Biochemist: The target is a putative acyl carrier protein from Leptospira: MKCLEKTNLSIGTENGGRSLLITLFFIVFTVYEGWSKNRKIEKVFSGRMKLDAKSFYENYFKSLNIPEEVVIDIMEILEKYLDADLSRISDEDDFSKNLSFFWKFDSMADVEIILAIEDKFNIKIENNEALNTTKLKDLVILVWKKIQDKNDKNSNE

The starting design is an 84-residue minibinder: MDPEQERIQLIEPKREVFRLFRKYEQNDPGGPTPEQLADLERLARELFEKQVEYYRNNSPDPPEVPDEVFRLYFKLQRYIFRLR

In silico complex, binder last:
């Protein structure tokens, strides 16, 4: 944001008043949106204990025999594109229900997350599979299944 | 048709836009060319226009375009600005 303000000041000498108003609008809008999103995050995660990555994995995914590395990589992708601390998330949280507010703030983030996962693990997730996978637990299971399916195909060739 | 159906129809256009942004962001030093930036701007505008057209044709009277459509357009414009 400050980079945008500096750029506007450098470029718009003759249009400085309008450039400053546009820049101020984006700053205020961004701060308001960030504040609004953080309030919703706090409301949804209120009263939950924060877990470090290892504790999160052990509580929710170790019993499913999914590799810790896969879980941690998925969580890093989610935190990056949701732009949110997910240390209080549970495996039963649902992106179509109590977490659906994320899509109101950024309606491209779901696509970004899936593409980032595909690139990270060199797998393909079909659009209908992604749409039908709404709980965090089910996303991790789907991704692990895709990784295993890819490894099985490579072994059979 | 509801906002979830609009979201489903726009998955592939959104994938194309995001893949292109990632591709141009990973280019060599100097960043994307003016032609590449123009491509990104065109795609962002086309996606916005598709969303607006969807709601004009499929919403109750009077049609209302959800705030999410404008937020996405602003997000894409900010990405293009950062790539310059």
């Amino acid at each position: 944001m400050k980079c945008l303000e500096k750029t506007n000041l450098s470029i718009g000498t003759e249009n400085g008043g309008r450039s400053l108003l546009i820049t101020l609008f984006f700053i205020v809008f961004t701060v308001y949106e960030g504040w609004s999103k953080n309030r919703k995050i706090e409301k949804v995660f209120s009263g939950r204990m924060k877990l470090d990555a290892k504790s999160f994995y052990e509580n929710y995914f170790k019993s499913l025999n999914i590799p810790e590395e896969v879980v941690i990589d998925i969580m890093e992708i989610l935190e990056k594109y949701l732009d949110a601390d997910l240390s209080r998330i549970s495996d039963e949280d649902d992106f179509s229900k109590n977490l659906s507010f994320f899509w109101k703030f950024d309606s491209m983030a779901d696509v970004e997350i899936i593409l980032a996962i595909e690139d990270k693990f060199n797998i393909k997730i079909e659009n209908n599979e992604a749409l039908n996978t709404t709980k965090l637990k089910d996303l991790v299971i789907l991704v692990w299944k895709k990784i295993q399916d890819k490894n099985d195909k490579n072994s059979n060739e | 048709m509801d906002p979830e159906q609009e979201r489903i129809q726009l998955i592939e256009p959104k994938r194309e836009v995001f893949r292109l942004f990632r591709k141009y962001e990973q280019n060599d030093p100097g960043g994307p060319t003016p032609e590449q930036l123009a491509d990104l701007e065109r795609l962002a505008r086309e996606l916005f226009e598709k969303q607006v057209e969807y709601y004009r044709n499929n919403s109750p009277d009077p049609p209302e375009v959800p705030d999410e459509v404008f937020r996405l357009y602003f997000k894409l414009q900010r990405y293009i600005f950062r790539l310059r």

Where do they meet?

Structural biologist: Binder helix 1 lies against the target's Met108, Val111, Leu115 and Leu131, a hydrophobic patch bordered by acidic residues. Helix 3 reaches the target's Phe26, Glu33 and Asp106. All structures and binding effects here come from computation, not measurement.

Biochemist: Call the best design so far the template. What does R15Y in helix 1 do to it?

Structural biologist: Predicted affinity is much lower. Tyrosine adds packing against target Ile114 and Asn127, but arginine's salt bridge to target Glu118 disappears and the binder shifts.

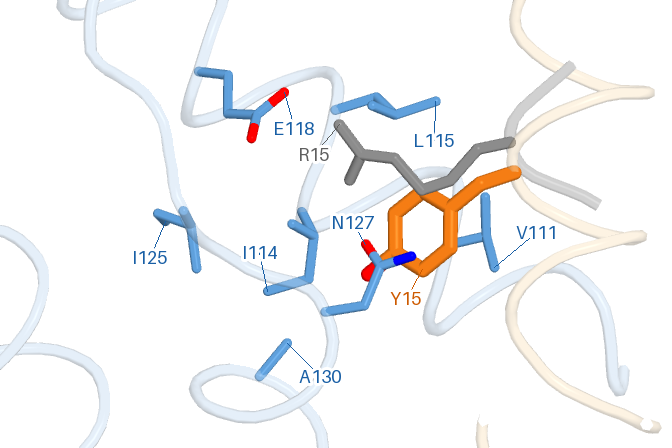
R15Y beside target Ile114, Glu118 and Asn127, with the old side chain gray, the new one orange and target residues blue. Here and below, any dashes link polar atoms that lie close in one sampled model; the discussion ignores those that don't recur across predictions.

Biochemist: And F70L, in helix 3?

Structural biologist: It is predicted to stabilize the complex and becomes the template. Phenylalanine has no steady partner, whereas leucine meets target Phe25 and Phe29 in a shifted pose. Its smaller, branched shape may fit those rings better.

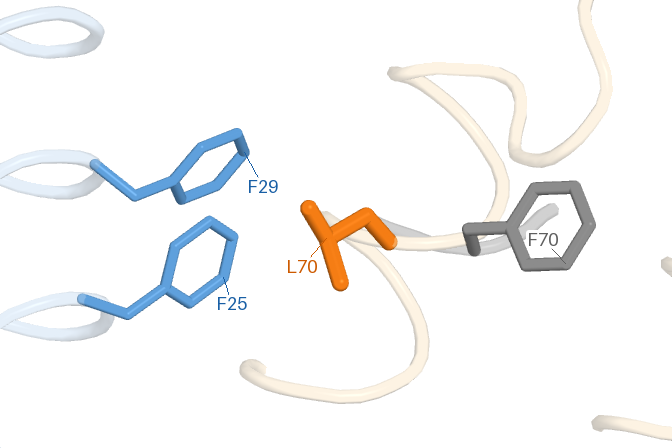
F70L with target Phe25 and Phe29.

Biochemist: What about I8Q in helix 1?

Structural biologist: The substitution is predicted to be harmless, but is not kept. Glutamine rests against target Leu131 just as isoleucine does.

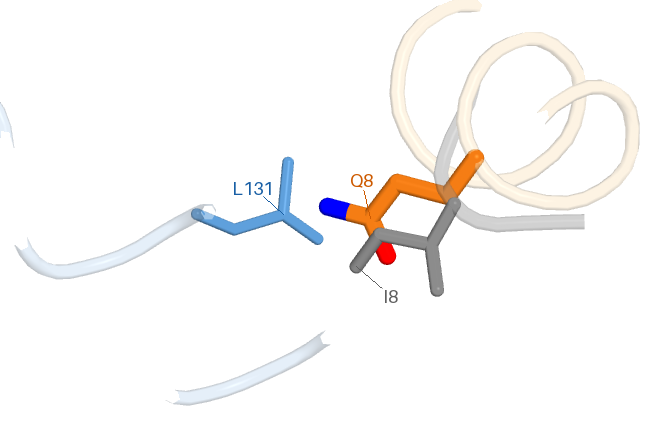
I8Q with target Leu131.

Biochemist: Suppose R15V, F18R and L72S come together?

Structural biologist: They are predicted to destabilize the complex greatly. Binder Arg18 pairs with target Glu112, but position 15 loses target Leu115 and Glu118. In helix 3, serine trades packing on target Met108 for a hydrogen bond to neighboring Ser107. The polar gains may not repay the lost packing.

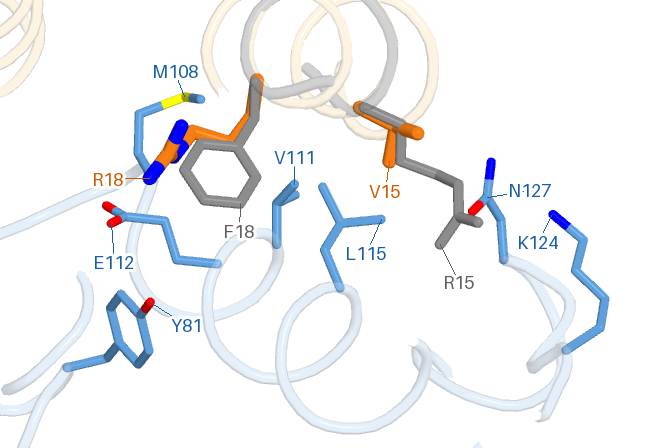
F18R and R15V with target Val111, Glu112 and Leu115.

Biochemist: How do E12Y, F18L and K75E fare?

Structural biologist: Predicted affinity falls sharply. Binder Leu18 still packs, but Tyr12 loses glutamate's hydrogen bond to target Asn127. Reversing the charge at 75, in helix 3, removes salt bridges to target Asp106 and Glu112, probably a poor exchange on this acidic surface.

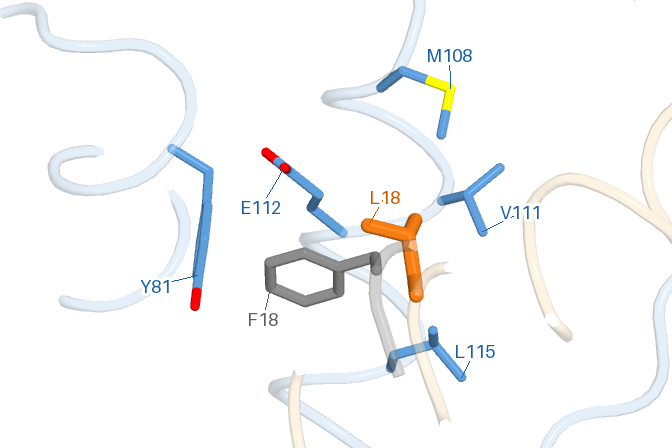
F18L with target Met108, Val111 and Leu115.

Biochemist: And L47M, L70A and K75E?

Structural biologist: This set is predicted to be very harmful. Binder Ala70 no longer reaches the target's phenylalanines, and Glu75 faces the like charge of target Asp106. In helix 2, position 47 loses only a marginal contact.

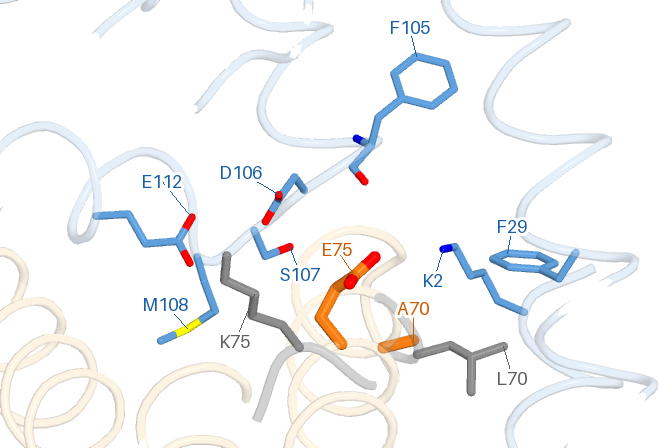
K75E and L70A with target Phe29, Asp106 and Glu112.

Biochemist: What happens with F74H in helix 3?

Structural biologist: Predicted affinity is essentially unchanged, so the template stays. Histidine keeps target Phe26 while releasing Phe25 and Phe29. Binder Tyr73 also picks up target Phe26, which may compensate.

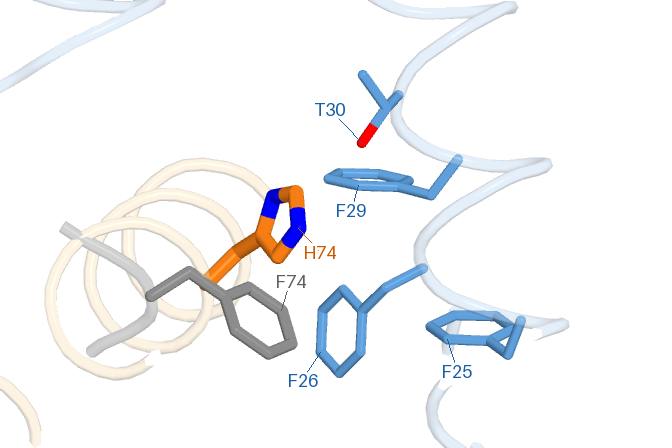
F74H with target Phe25, Phe26 and Phe29.

Biochemist: How about R7Y, R78Q and Y79L?

Structural biologist: The candidate has far lower predicted affinity. Binder Tyr7 gains target Leu131, and position 78 has little contact to lose. Replacing binder Tyr79, however, removes packing on target Met108 and a hydrogen bond to target Glu112, plausibly the larger cost.

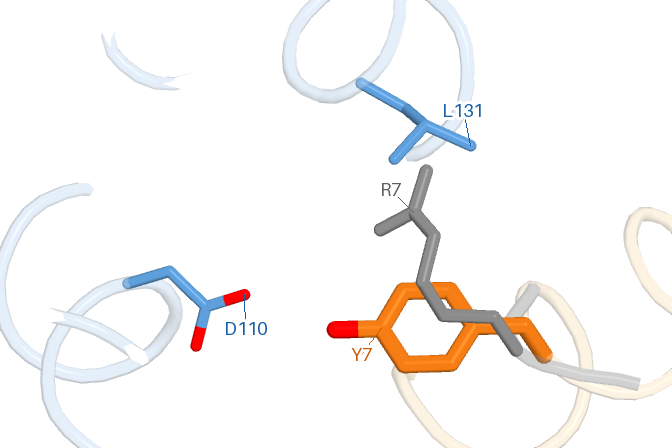
R7Y with target Asp110 and Leu131.

Biochemist: What do R15Y, F18A and Q77E do?

Structural biologist: Together they are predicted to be helpful, giving a new template. Binder Tyr15 again trades its salt bridge for target Ile114 and Asn127, while Ala18 gives up most of phenylalanine's packing. Position 77, previously without a steady partner, meets target Ile11 and hydrogen-bonds to the target's Gly12 backbone. Since R15Y alone is predicted to be harmful, context matters: perhaps the small alanine lets helix 1 settle, or the new helix 3 contact compensates.

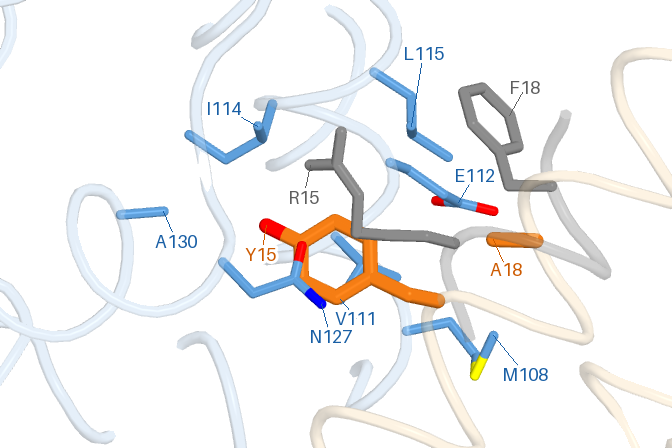
R15Y and F18A with target Val111, Ile114 and Leu115.

Biochemist: And Y15L, R22L and L47F?

Structural biologist: They are predicted to destabilize the complex severely. No reliable arrangement emerges, so the new contacts are unknown. Leucine cannot reproduce binder Arg22's salt bridge to target Asp119 or its hydrogen bond to target Tyr81, though the substitutions at 15 and 47 also alter packing residues.

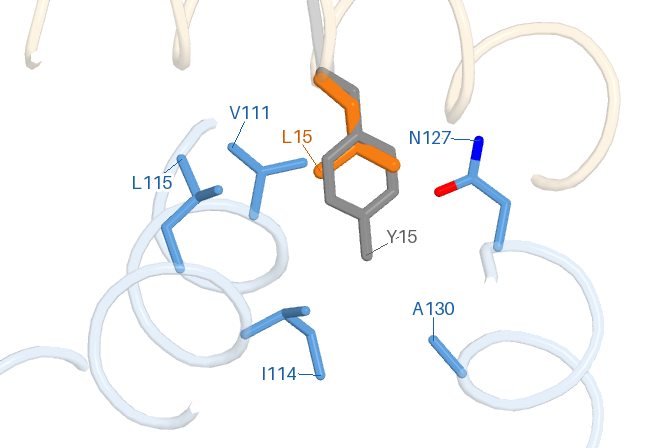
Y15L with target Val111, Ile114 and Leu115.

Biochemist: What of V17I in helix 1, with E64R and V65M in a loop?

Structural biologist: Predicted affinity is much lower. The binder moves, position 17 loses target Met108, and the loop releases target Lys2, Cys3 and Leu4. None of the larger replacements finds a steady partner.

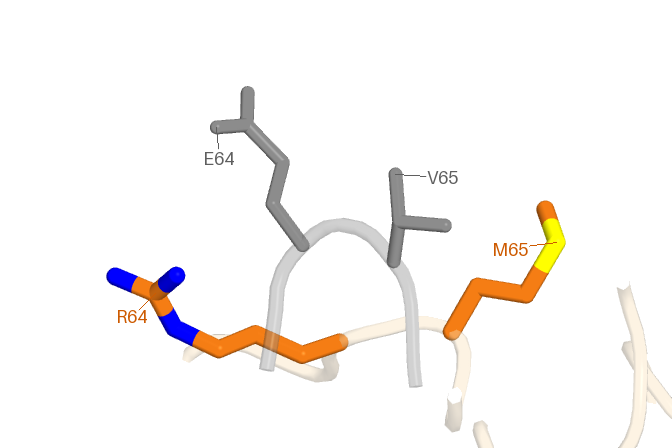
V65M and E64R, with the old binder laid onto the new pose.

Biochemist: How do E41R, E68Q and Y73L compare?

Structural biologist: They are predicted to be harmless and are not carried forward. Position 41 loses target Gly12, 68 loosens from target Lys104, and 73 largely releases target Leu9 through Ile11. The contacts don't explain why this costs so little.

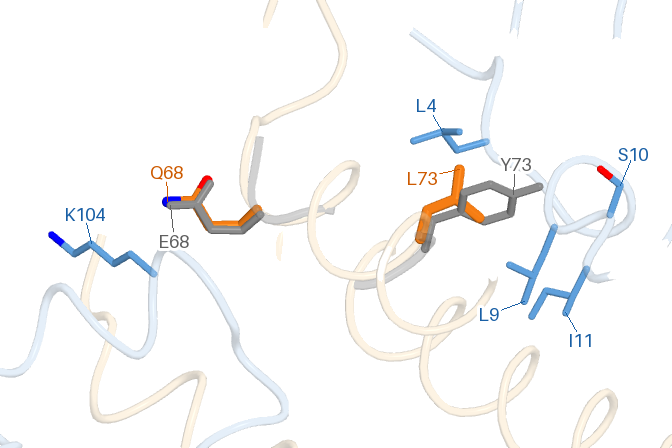
Y73L and E68Q with target Leu9, Ser10 and Lys104.

Biochemist: And I11T, E64P and Y73W?

Structural biologist: This candidate's predicted affinity is lower. Threonine keeps target Leu131 but loses Val111, proline loses target Lys2, and tryptophan retains only target Leu9. Since the previous candidate tolerates losses at 73, the other substitutions may matter more.

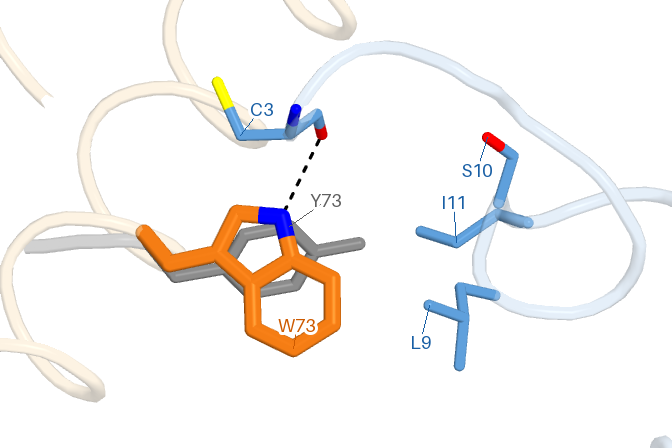
Y73W with target Leu9, Ser10 and Ile11.

Biochemist: What does V17A do alone?

Structural biologist: It is predicted to be very harmful. Alanine only grazes target Met108, and binder Leu47 loses that methionine too, although binder Leu76 gains it. With isoleucine also losing the contact in its combination, valine seems the fitting size.

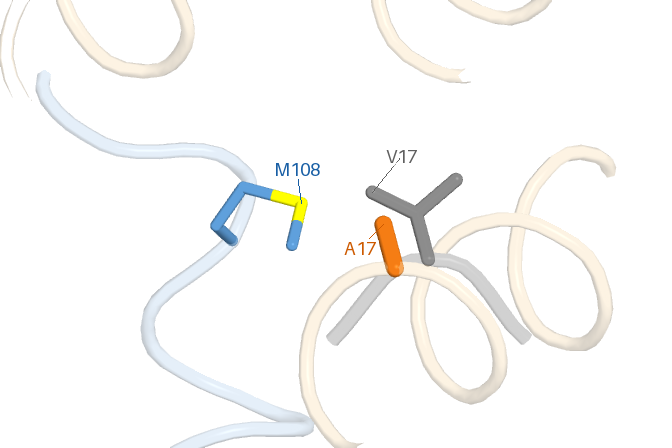
V17A with target Met108.

Biochemist: What about R22H, K75S and L76I?

Structural biologist: Predicted affinity drops steeply, with no dependable model of the complex. Binder Leu76 touches target Ile11 in the template, but the likelier cost is removing the positive charges that pair with target Asp119, Asp106 and Glu112.

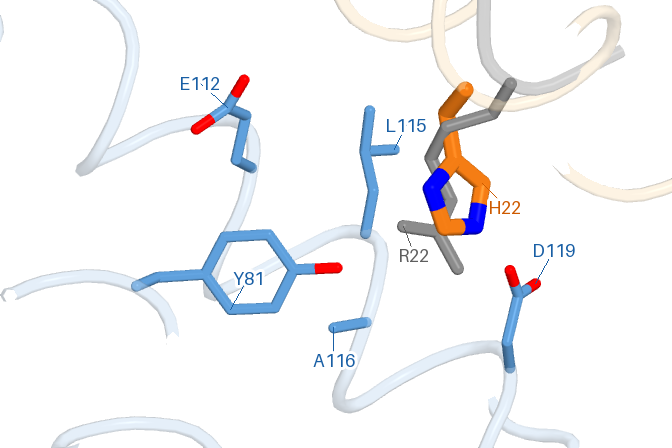
R22H laid onto the earlier design's pose, with target Tyr81 and Asp119.

Biochemist: And K14M in helix 1?

Structural biologist: That is predicted to destabilize the complex. Lysine bridges to target Asp110, hydrogen-bonds to the target's Ser107 backbone and lies against its Met108 and Val111. Methionine merely touches Ser107, suggesting that length without charge is insufficient.

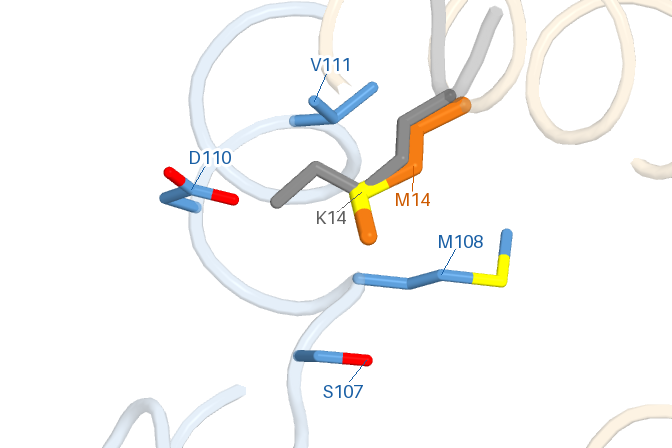
K14M with target Ser107, Met108 and Asp110.

Biochemist: How do I11Y, D67L and F74M fare?

Structural biologist: Predicted affinity is higher, and this becomes the template. Binder Tyr11 adds target Asn127 and Ala130 to isoleucine's contacts. Leucine at 67 removes a negative charge near target Glu33 and meets target Phe29, the only ring that binder Met74 retains. As the pose shifts, binder Tyr15 hydrogen-bonds to target Glu118 and Lys124. Broader packing and less repulsion may both contribute.

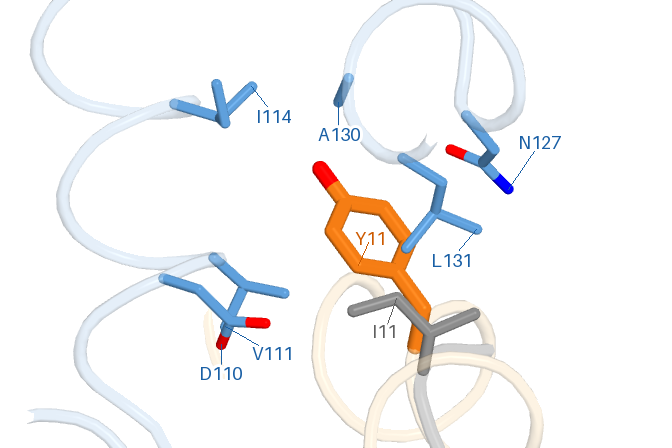
I11Y with target Val111, Asn127, Ala130 and Leu131.

Biochemist: And E4L, K14R and K75N?

Structural biologist: They are predicted to destabilize the complex strongly. Leucine settles against target Ser96, and arginine preserves the contacts of binder Lys14. Asparagine, however, replaces both salt bridges and the packing at 75 with a hydrogen bond to target Asp106, making it the likeliest cause.

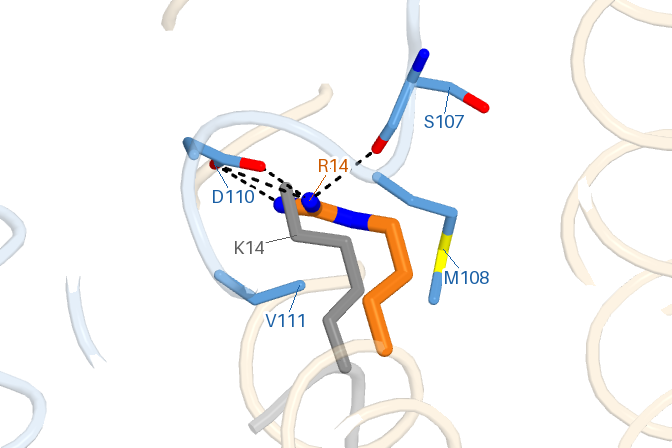
K14R with target Ser107, Met108 and Asp110.

Biochemist: Which design is best overall?

Structural biologist: The one carrying I11Y, R15Y, F18A, D67L, F70L, F74M and Q77E, with a confidently modelled interface and far higher predicted affinity than the start: MDPEQERIQLYEPKYEVARLFRKYEQNDPGGPTPEQLADLERLARELFEKQVEYYRNNSPDPPEVPLEVLRLYMKLERYIFRLR

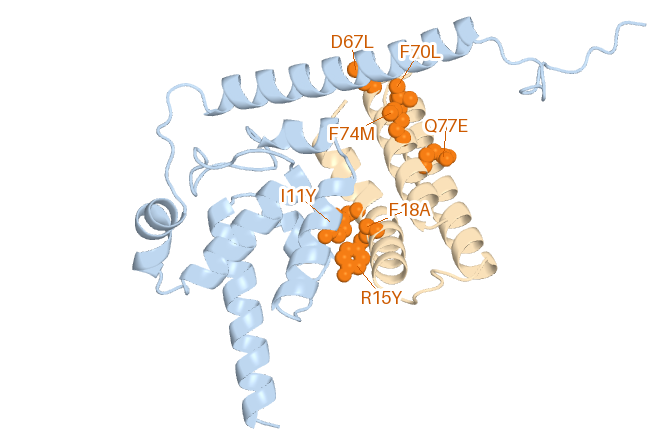
The final complex, with the target pale blue, the binder pale orange and side chains that differ from the start as orange spheres.

Biochemist: So what does this target want from a binder?

Structural biologist: The predictions favor close hydrophobic packing around target Met108, supplied by binder Val17, Leu47, Leu72, Leu76 and Tyr79. They favor positive charges at binder positions 14, 22 and 75, facing the target's acids, and nonaromatic hydrophobic side chains at 67, 70 and 74 against target Phe29. Tyrosines at 11 and 15 suit the patch around target Val111, at least alongside binder Ala18 and Glu77. Among the gains, only F70L is isolated.

They argue against resizing binder Val17, introducing Tyr15 alone or neutralizing Lys14. Every candidate replacing binder Arg22 or Lys75 also has much lower predicted affinity, though always with other substitutions, so those charges are best preserved.